# Shaping a nanobody against a Pseudomonas copper-binding protein

The target is a copper-binding protein from Pseudomonas aeruginosa, or possibly one domain of it: MKTRYLYATLLLALTFGAQAETMPGMAMEDMQTQQAAATATAEGTVKAIAPDRASITVAHGAVPTLRWPPMTMRFKITPEQSHGLTVGDRVTFDFRVDAGAASIVAIRRQ

The starting nanobody, numbered sequentially along its chain: EVQLVESGGGLVQAGGSLRLSCVASGINIENHFVAWYRQPPGNERDWVATIVLGLISYADSVKGRFTVSRDNAKNTLYLQMNSLEPEDTATYYCWDNDHDIWGQGTLVTVSS

In silico complex, binder last:
Amino acid sequence: MKTRYLYATLLLALTFGAQAETMPGMAMEDMQTQQAAATATAEGTVKAIAPDRASITVAHGAVPTLRWPPMTMRFKITPEQSHGLTVGDRVTFDFRVDAGAASIVAIRRQ
Amino acid sequence: EVQLVESGGGLVQAGGSLRLSCVASGINIENHFVAWYRQPPGNERDWVATIVLGLISYADSVKGRFTVSRDNAKNTLYLQMNSLEPEDTATYYCWDNDHDIWGQGTLVTVSS
Repeated sequence: MKTRYLYATLLLALTFGAQAETMPGMAMEDMQTQQAAATATAEGTVKAIAPDRASITVAHGAVPTLRWPPMTMRFKITPEQSHGLTVGDRVTFDFRVDAGAASIVAIRRQ
Repeated sequence: EVQLVESGGGLVQAGGSLRLSCVASGINIENHFVAWYRQPPGNERDWVATIVLGLISYADSVKGRFTVSRDNAKNTLYLQMNSLEPEDTATYYCWDNDHDIWGQGTLVTVSS
């Protein structure tokens, strides 16, 4: 899969949890600006699933609400959400981009 | 080999400015979800800023002072840091979400 730096895994987990914990002092106005990057919906093909099943890579179509073209992106996912997924699956999913993470909110195979 | 290399760190007086660079090689980061993080001495690594296409976000502690940008021709991510404070002292790392890789970091020290 990759030659990943070991402490990146630890930092990734803490950083994603810590952004809520560090409370970058986000006011409600800033939280609503963060919520402007609210849940988006996409379709795509699963290109990779991390060995720990905590992230997946999806080649997805356009995301009009974000004005994104088709592209391939890695999404944080829980092992529970990724259960039953395999590389090559076509999926429809909702995701959120906030702080340092793109996270699956909901996902299902087509 | 896919690699990210940060540079531009150094010693600066409070109120000063620095611009950090993160040069990518072996990948094109143009459309990637990329981010800056920092690790203060003796502390955990904290998120600083994210850029993915036109979506840019910042940690509250740096809003209005730091600006992230990307130069696609140079395959480089930048962090412009203004109005630096002693609390900004940290090793700064760039991270590419899509390959899950980190640079080795560049040290910024802000003296009062």

Every structure and binding effect here is predicted by computer rather than measured.

## 1. D100→G

Binder D100, in CDR3, rests against target R74 and forms a salt bridge with it. What does D100→G do?

Predicted affinity falls steeply, and the starting design remains the template. The variant cannot be placed reliably on the target. Glycine removes the charge that complements the arginine and probably loosens the loop as well.

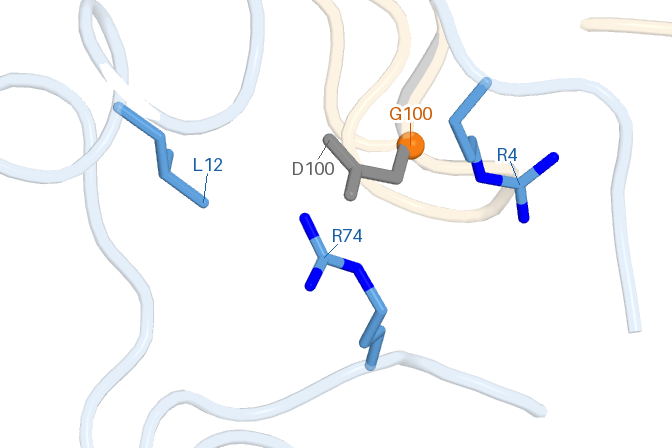
D100→G laid onto the template's pose, with the old side chain gray, the new residue orange and target R4, L12 and R74 blue. Each close-up shows one of several predicted models, with close polar atoms joined by dashes; a bond that most other predictions lack is treated as absent in the text.

## 2. S57→H/Y58→S

In the binder's CDR2, S57 only grazes target A99, and Y58 has no steady partner. How does S57→H/Y58→S fare?

It underperforms in silico. In a shifted pose, H57 meets target A36 and V97 and hydrogen-bonds to the V97 backbone, while S58 stays unengaged. The added contacts do not explain the decline.

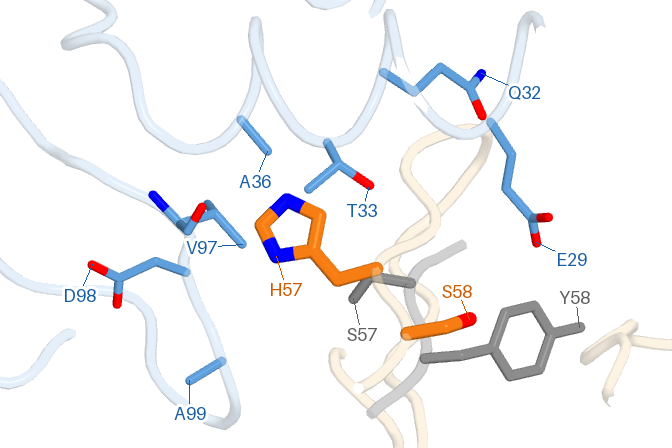
S57→H/Y58→S with target A36, V97, D98 and A99.

## 3. L53→F/S57→L

Binder L53 lies against target W68, P69 and M71, while its CDR2 neighbor S57 brushes target A99. What follows from L53→F/S57→L?

Predicted affinity rises sharply, and this becomes the template. The pose adjusts: F53 covers target W68 and P69, L57 reaches target V97 and D98, and framework W47 gains a hydrogen bond to the target's A99 backbone. Larger nonpolar side chains plausibly bury these patches better, though neither replacement can be credited alone.

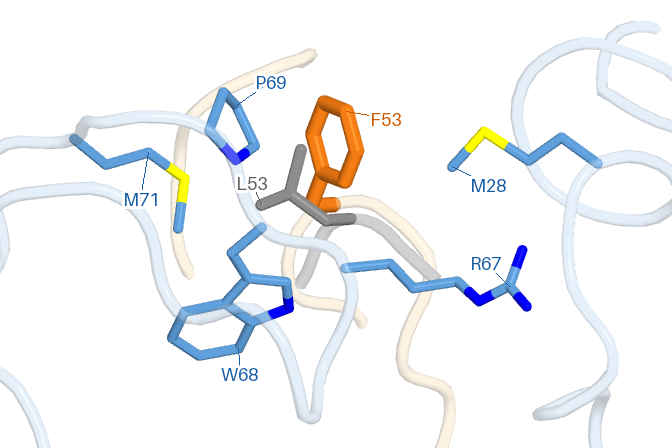
L53→F by target W68, P69 and M71, with the old binder laid onto the new pose.

## 4. F33→W/T50→R

F33, in CDR1, sits against target V97, G100, A101 and A102, and T50, in CDR2, hydrogen-bonds to the target's A99 backbone. What would you expect of F33→W/T50→R?

The pair is predicted to be very harmful, and no trustworthy pose emerges. Both side chains grow, so crowding is a reasonable guess.

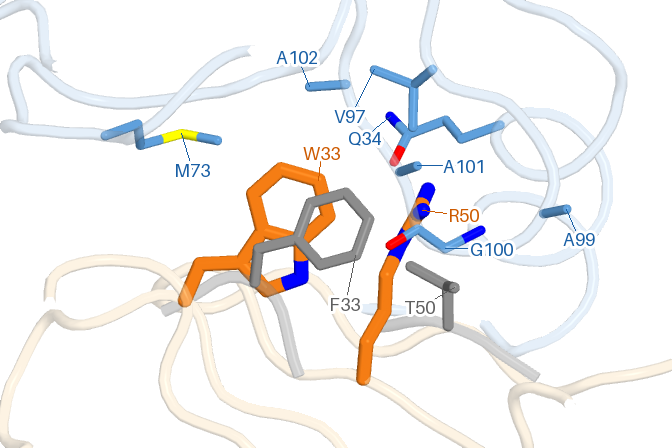
F33→W/T50→R with target M73, V97 and A99 through A102.

## 5. F53→Y/Y58→D

In the template, F53 contacts target W68 and P69, and Y58 now touches target T33. Where does F53→Y/Y58→D land?

It comes out behind in the prediction. As the pose moves, Y53 keeps both partners and adds target M71, but D58 holds no steady contact. The cost could lie in losing the ring at 58 or in bringing a hydroxyl to a nonpolar patch.

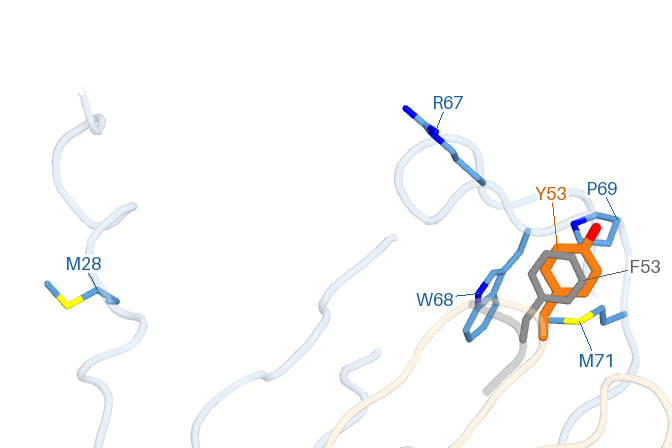
F53→Y with target W68, P69 and M71.

## 6. F33→W

And what of F33→W alone, where the binder's phenyl ring meets target V97 and G100 through A102?

It underperforms badly in silico. W33 keeps those partners and adds target M73, but the binder shifts. Although CDR2 gains contacts, binder N97 loses its hydrogen bonds to target R74. The larger ring seems to be accommodated at the expense of CDR3.

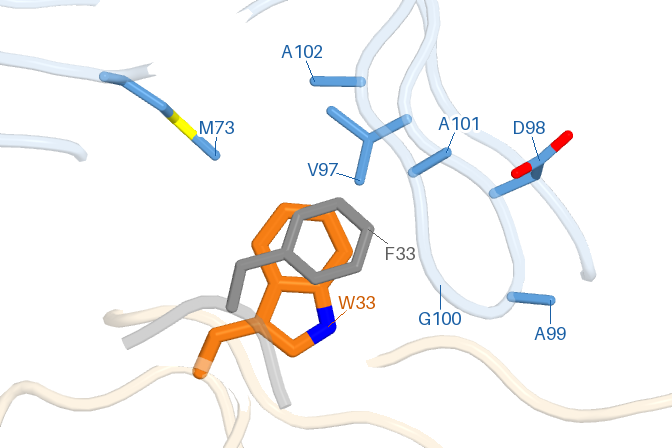
F33→W with target M73 and V97 through A102.

## 7. N97→D

N97, in CDR3, makes hydrogen bonds with target R74 that involve the backbone of each. How does N97→D play out beside that arginine?

Predicted affinity drops a long way. D97 forms a salt bridge with R74 but no longer bonds to its backbone. In the altered pose, binder D98 also loses its bond to that backbone, and binder D100 loses its salt bridge. Aspartate lacks asparagine's side-chain hydrogen-bond donor, which likely matters more here than an extra charge.

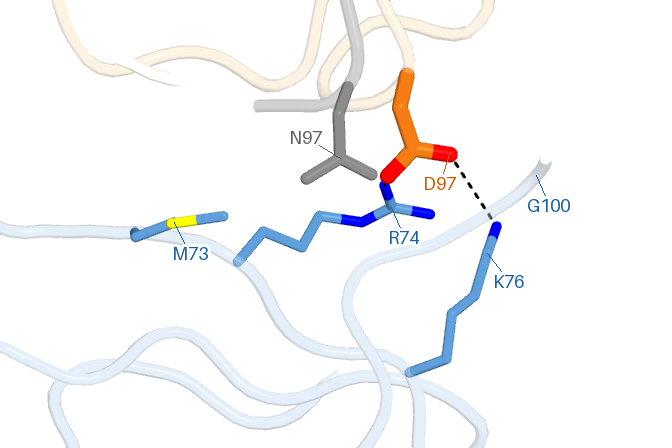
N97→D with target M73, R74 and K76.

## 8. N31→F

N31, in CDR1, makes only glancing contact with target M71. What happens with N31→F?

The replacement is predicted to be helpful and joins the template. F31 settles against target P69 and M71, and binder F53 picks up M71 too. Proline and methionine offer nonpolar surfaces, which probably suit an aromatic ring better than a polar amide.

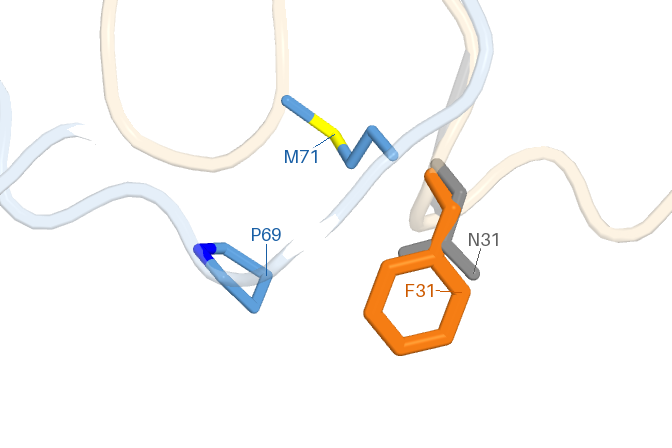
N31→F with target P69 and M71.

## 9. L57→P

Binder L57 now lies against target Q35, A37, V97 and D98. What is the effect of L57→P?

The variant comes out far behind in the prediction. P57 touches only target A36. Binder F53 loses target M71 and binder L55 loses target A38 and W68, though target M73 gains contacts. Proline restricts the backbone and removes an amide hydrogen, so it may distort CDR2.

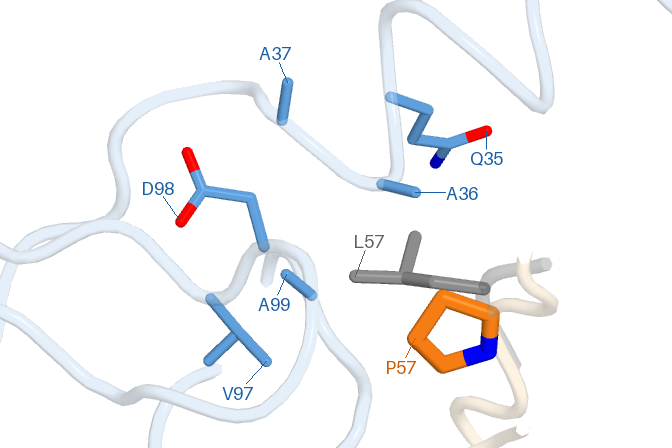
L57→P with target Q35, A36, A37, V97 and D98.

## 10. I56→L/N97→L

Binder I56 skims target Q32 through Q35, while binder N97 hydrogen-bonds to target R74. How does I56→L/N97→L compare?

It underperforms by a wide margin in silico, with no dependable pose. Leucine's side chain cannot hydrogen-bond, which makes position 97 the likelier cause, but this round does not separate the two.

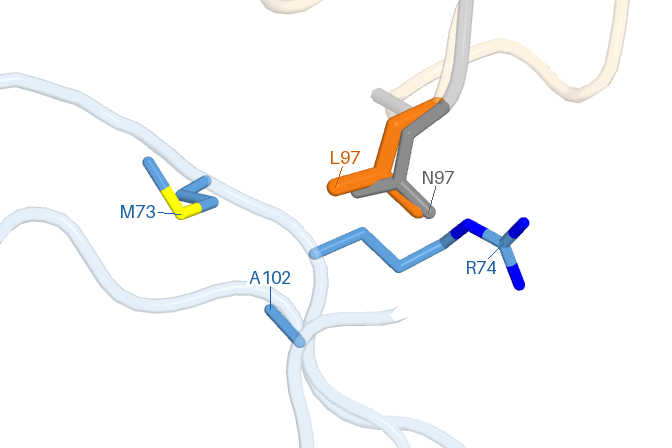
N97→L laid onto the template's pose, with target M73, R74 and A102.

## 11. V34→I/G54→N

V34, in CDR1, has no lasting target contact, and G54, in CDR2, just brushes target Q32. What comes of V34→I/G54→N?

The pair outperforms the template in silico and is carried forward. N54 hydrogen-bonds to target W68 and the backbone of target L66, and the adjusted pose brings binder F33 and V52 onto target M73. The new bonds are a plausible explanation, although I34, still away from the target, could contribute indirectly.

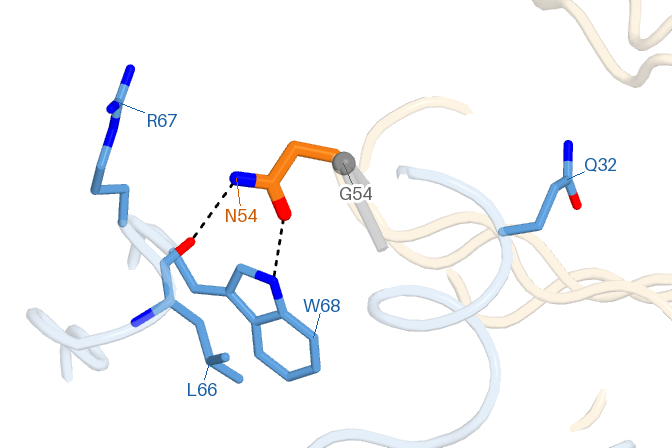
G54→N with target Q32, L66, R67 and W68.

## 12. L57→W

Binder L57 rests on target V97 and D98. What does a much larger side chain, L57→W, do there?

Predicted affinity is essentially unchanged, and the template keeps leucine. W57 retains both partners, adds target Q34 and A99, and bonds to the target's A36 backbone. The pose shifts, however, and binder L55 leaves target A38 and V97. Gains and losses may simply cancel.

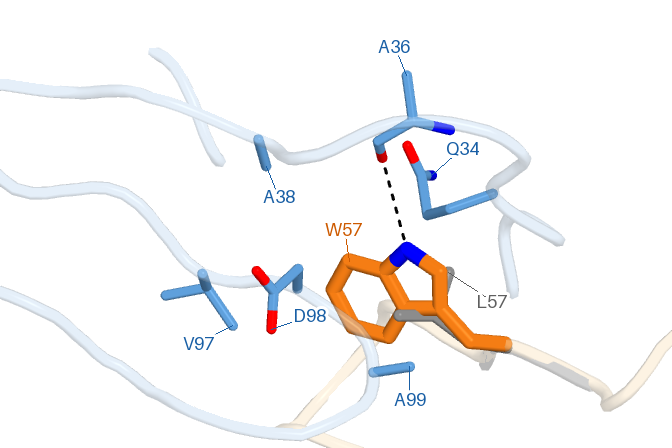
L57→W by target Q34, A36, V97 and D98, with the old binder laid onto the new pose.

## 13. V52→T/N97→R

V52, in CDR2, contacts target W68 and M73, and binder N97 is bonded to target R74. What about V52→T/N97→R?

This is predicted to be severely harmful, and the complex cannot be modelled with confidence. Arginine at 97 would put a bulky positive group beside the target's own arginine, while threonine brings polarity to a nonpolar contact. Either could be responsible.

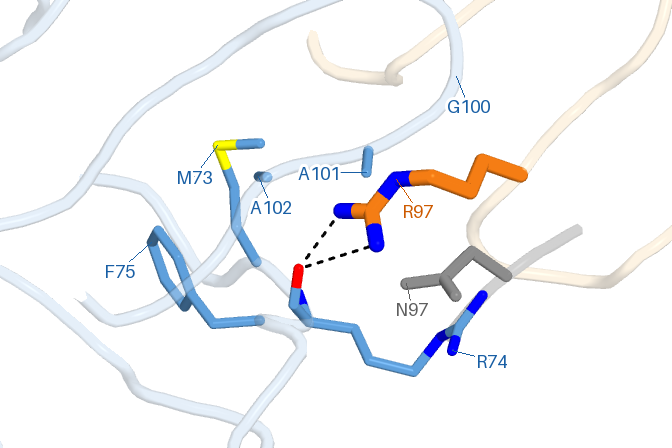
N97→R with target M73, R74 and F75.

## 14. V52→T/F53→I

Binder V52 touches target W68 and M73, and binder F53 covers target W68, P69 and M71. Which way does V52→T/F53→I go?

Predicted affinity falls heavily. With the pose displaced, T52 loses target M73, I53 loses target P69, and binder F31 comes off target M71. The nonpolar cluster appears to loosen, though each replacement's share is unknown.

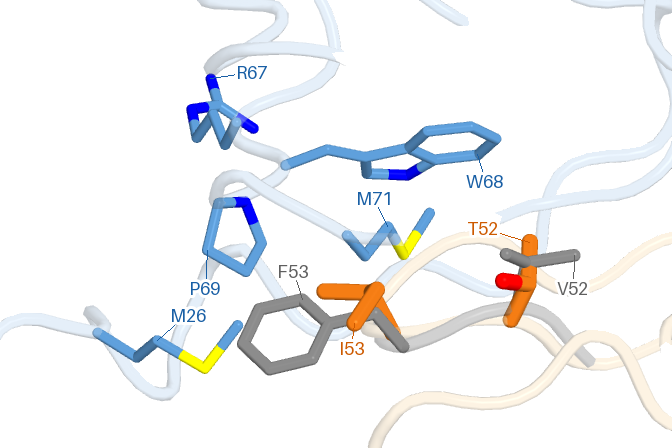
V52→T/F53→I by target W68, P69 and M71, with the old binder laid onto the new pose.

## 15. F33→Y/D98→V

Binder F33 nestles among target M73, V97 and G100 through A102. Binder D98 touches target M73 and bonds to the target's R74 backbone. What do you predict for F33→Y/D98→V?

The variant finishes about level in silico and is not adopted. Y33 bonds to the target's A101 backbone but leaves V97 and G100, while V98 moves to target T72. Binder W47 and T50 lose their bonds to target A99. The new interactions perhaps offset the lost ones.

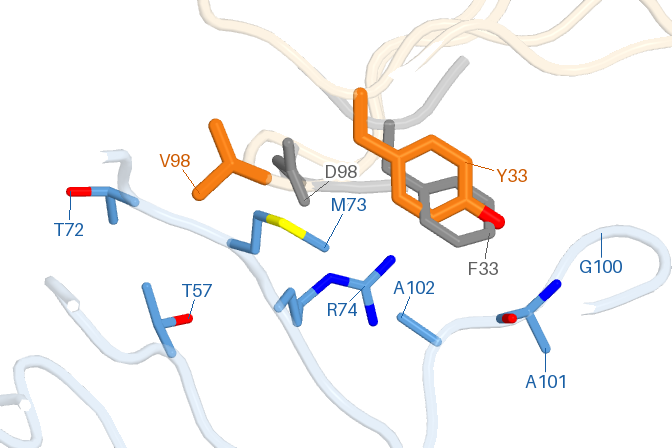
F33→Y/D98→V with target T72, M73, R74 and A101.

## 16. I56→T/D98→E

Binder I56 now has no steady partner, whereas binder D98 engages target M73 and R74. How does I56→T/D98→E turn out?

It is predicted to be harmless but no improvement, so the template stands. T56 remains unengaged, E98 lies against target T72, and binder N97 adds contact with target R74. The backbone bond made by binder D98 therefore looks dispensable.

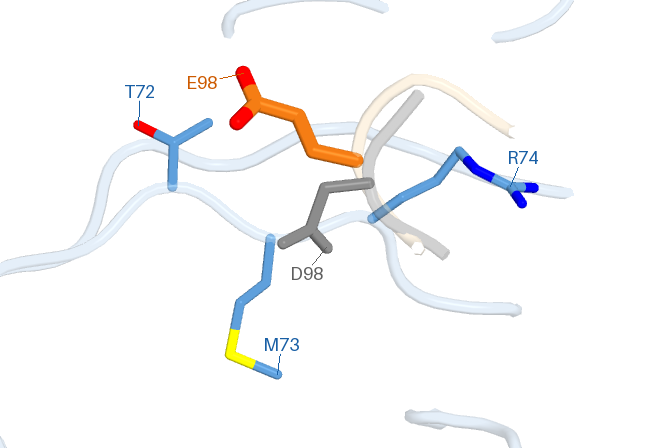
D98→E with target T72, M73 and R74.

## 17. L57→T/D98→H

Binder L57 contacts target V97 and D98, and the binder's own D98 meets target M73 and R74. What does L57→T/D98→H bring?

Predicted affinity hardly moves, and the template is retained. T57 only grazes target A99, H98 turns to target T72, and binder N97 again draws against target R74. Both positions seem tolerant, unless one replacement masks the other.

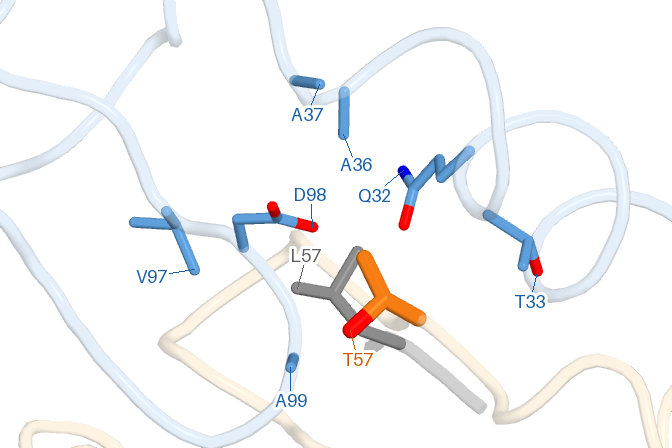
L57→T with target V97, D98 and A99.

## 18. V52→F/L57→Y

Binder V52 sits against target W68 and M73, and binder L57 against target V97 and D98. What if both turn aromatic, in V52→F/L57→Y?

The design comes out far behind in the prediction. F52 adds target M71, and Y57 keeps only target V97. In the shifted pose, binder F31 loses target P69 and M71, and binder F33 loses target A102. Since position 57 accepts tryptophan, crowding by F52 is the likelier cause.

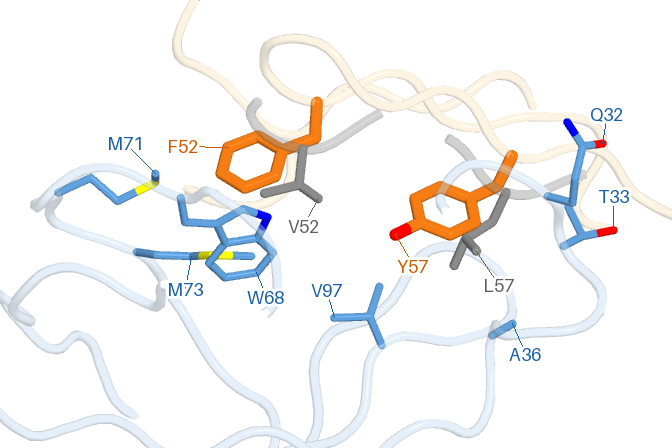
V52→F/L57→Y with target W68, M71, M73 and V97.

## What the target wants from a binder

The best design is the template from round 11, which far outperforms the start in silico and has a confidently modelled interface. It carries N31→F/V34→I/L53→F/G54→N/S57→L.

Its sequence: EVQLVESGGGLVQAGGSLRLSCVASGINIEFHFIAWYRQPPGNERDWVATIVFNLILYADSVKGRFTVSRDNAKNTLYLQMNSLEPEDTATYYCWDNDHDIWGQGTLVTVSS

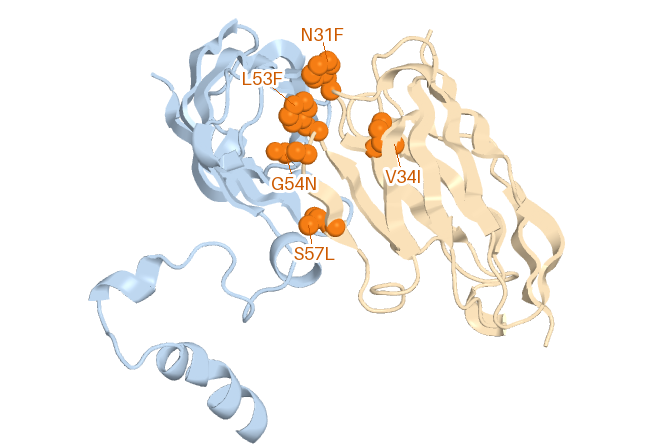
The final complex, with the target pale blue, the binder pale orange and the side chains that differ from the start as orange spheres.

The predictions favor nonpolar cover over target W68, P69, M71 and M73, supplied by phenylalanines at binder positions 31 and 53 and a compact valine at 52. Alongside, binder N54 offers hydrogen bonds to target L66 and W68. Of the adopted replacements, only N31→F is tested alone.

Around target V97 through A102, they favor binder F33, flanked by leucines at 55 and 57, with W47 and T50 bonding to the target's A99 backbone. At target R74, they favor a neutral amide at binder position 97 and an acidic side chain at 100. Binder positions 57 and 98 accept varied side chains.

The predictions argue against tryptophan at binder position 33, proline at 57, aspartate at 97 and glycine at 100. On the weaker evidence of paired replacements, they also disfavor threonine or phenylalanine at 52, leucine or arginine at 97, and giving up Y58. Extra local contacts are no guarantee of higher predicted affinity, especially when they pull the rest of the binder out of place.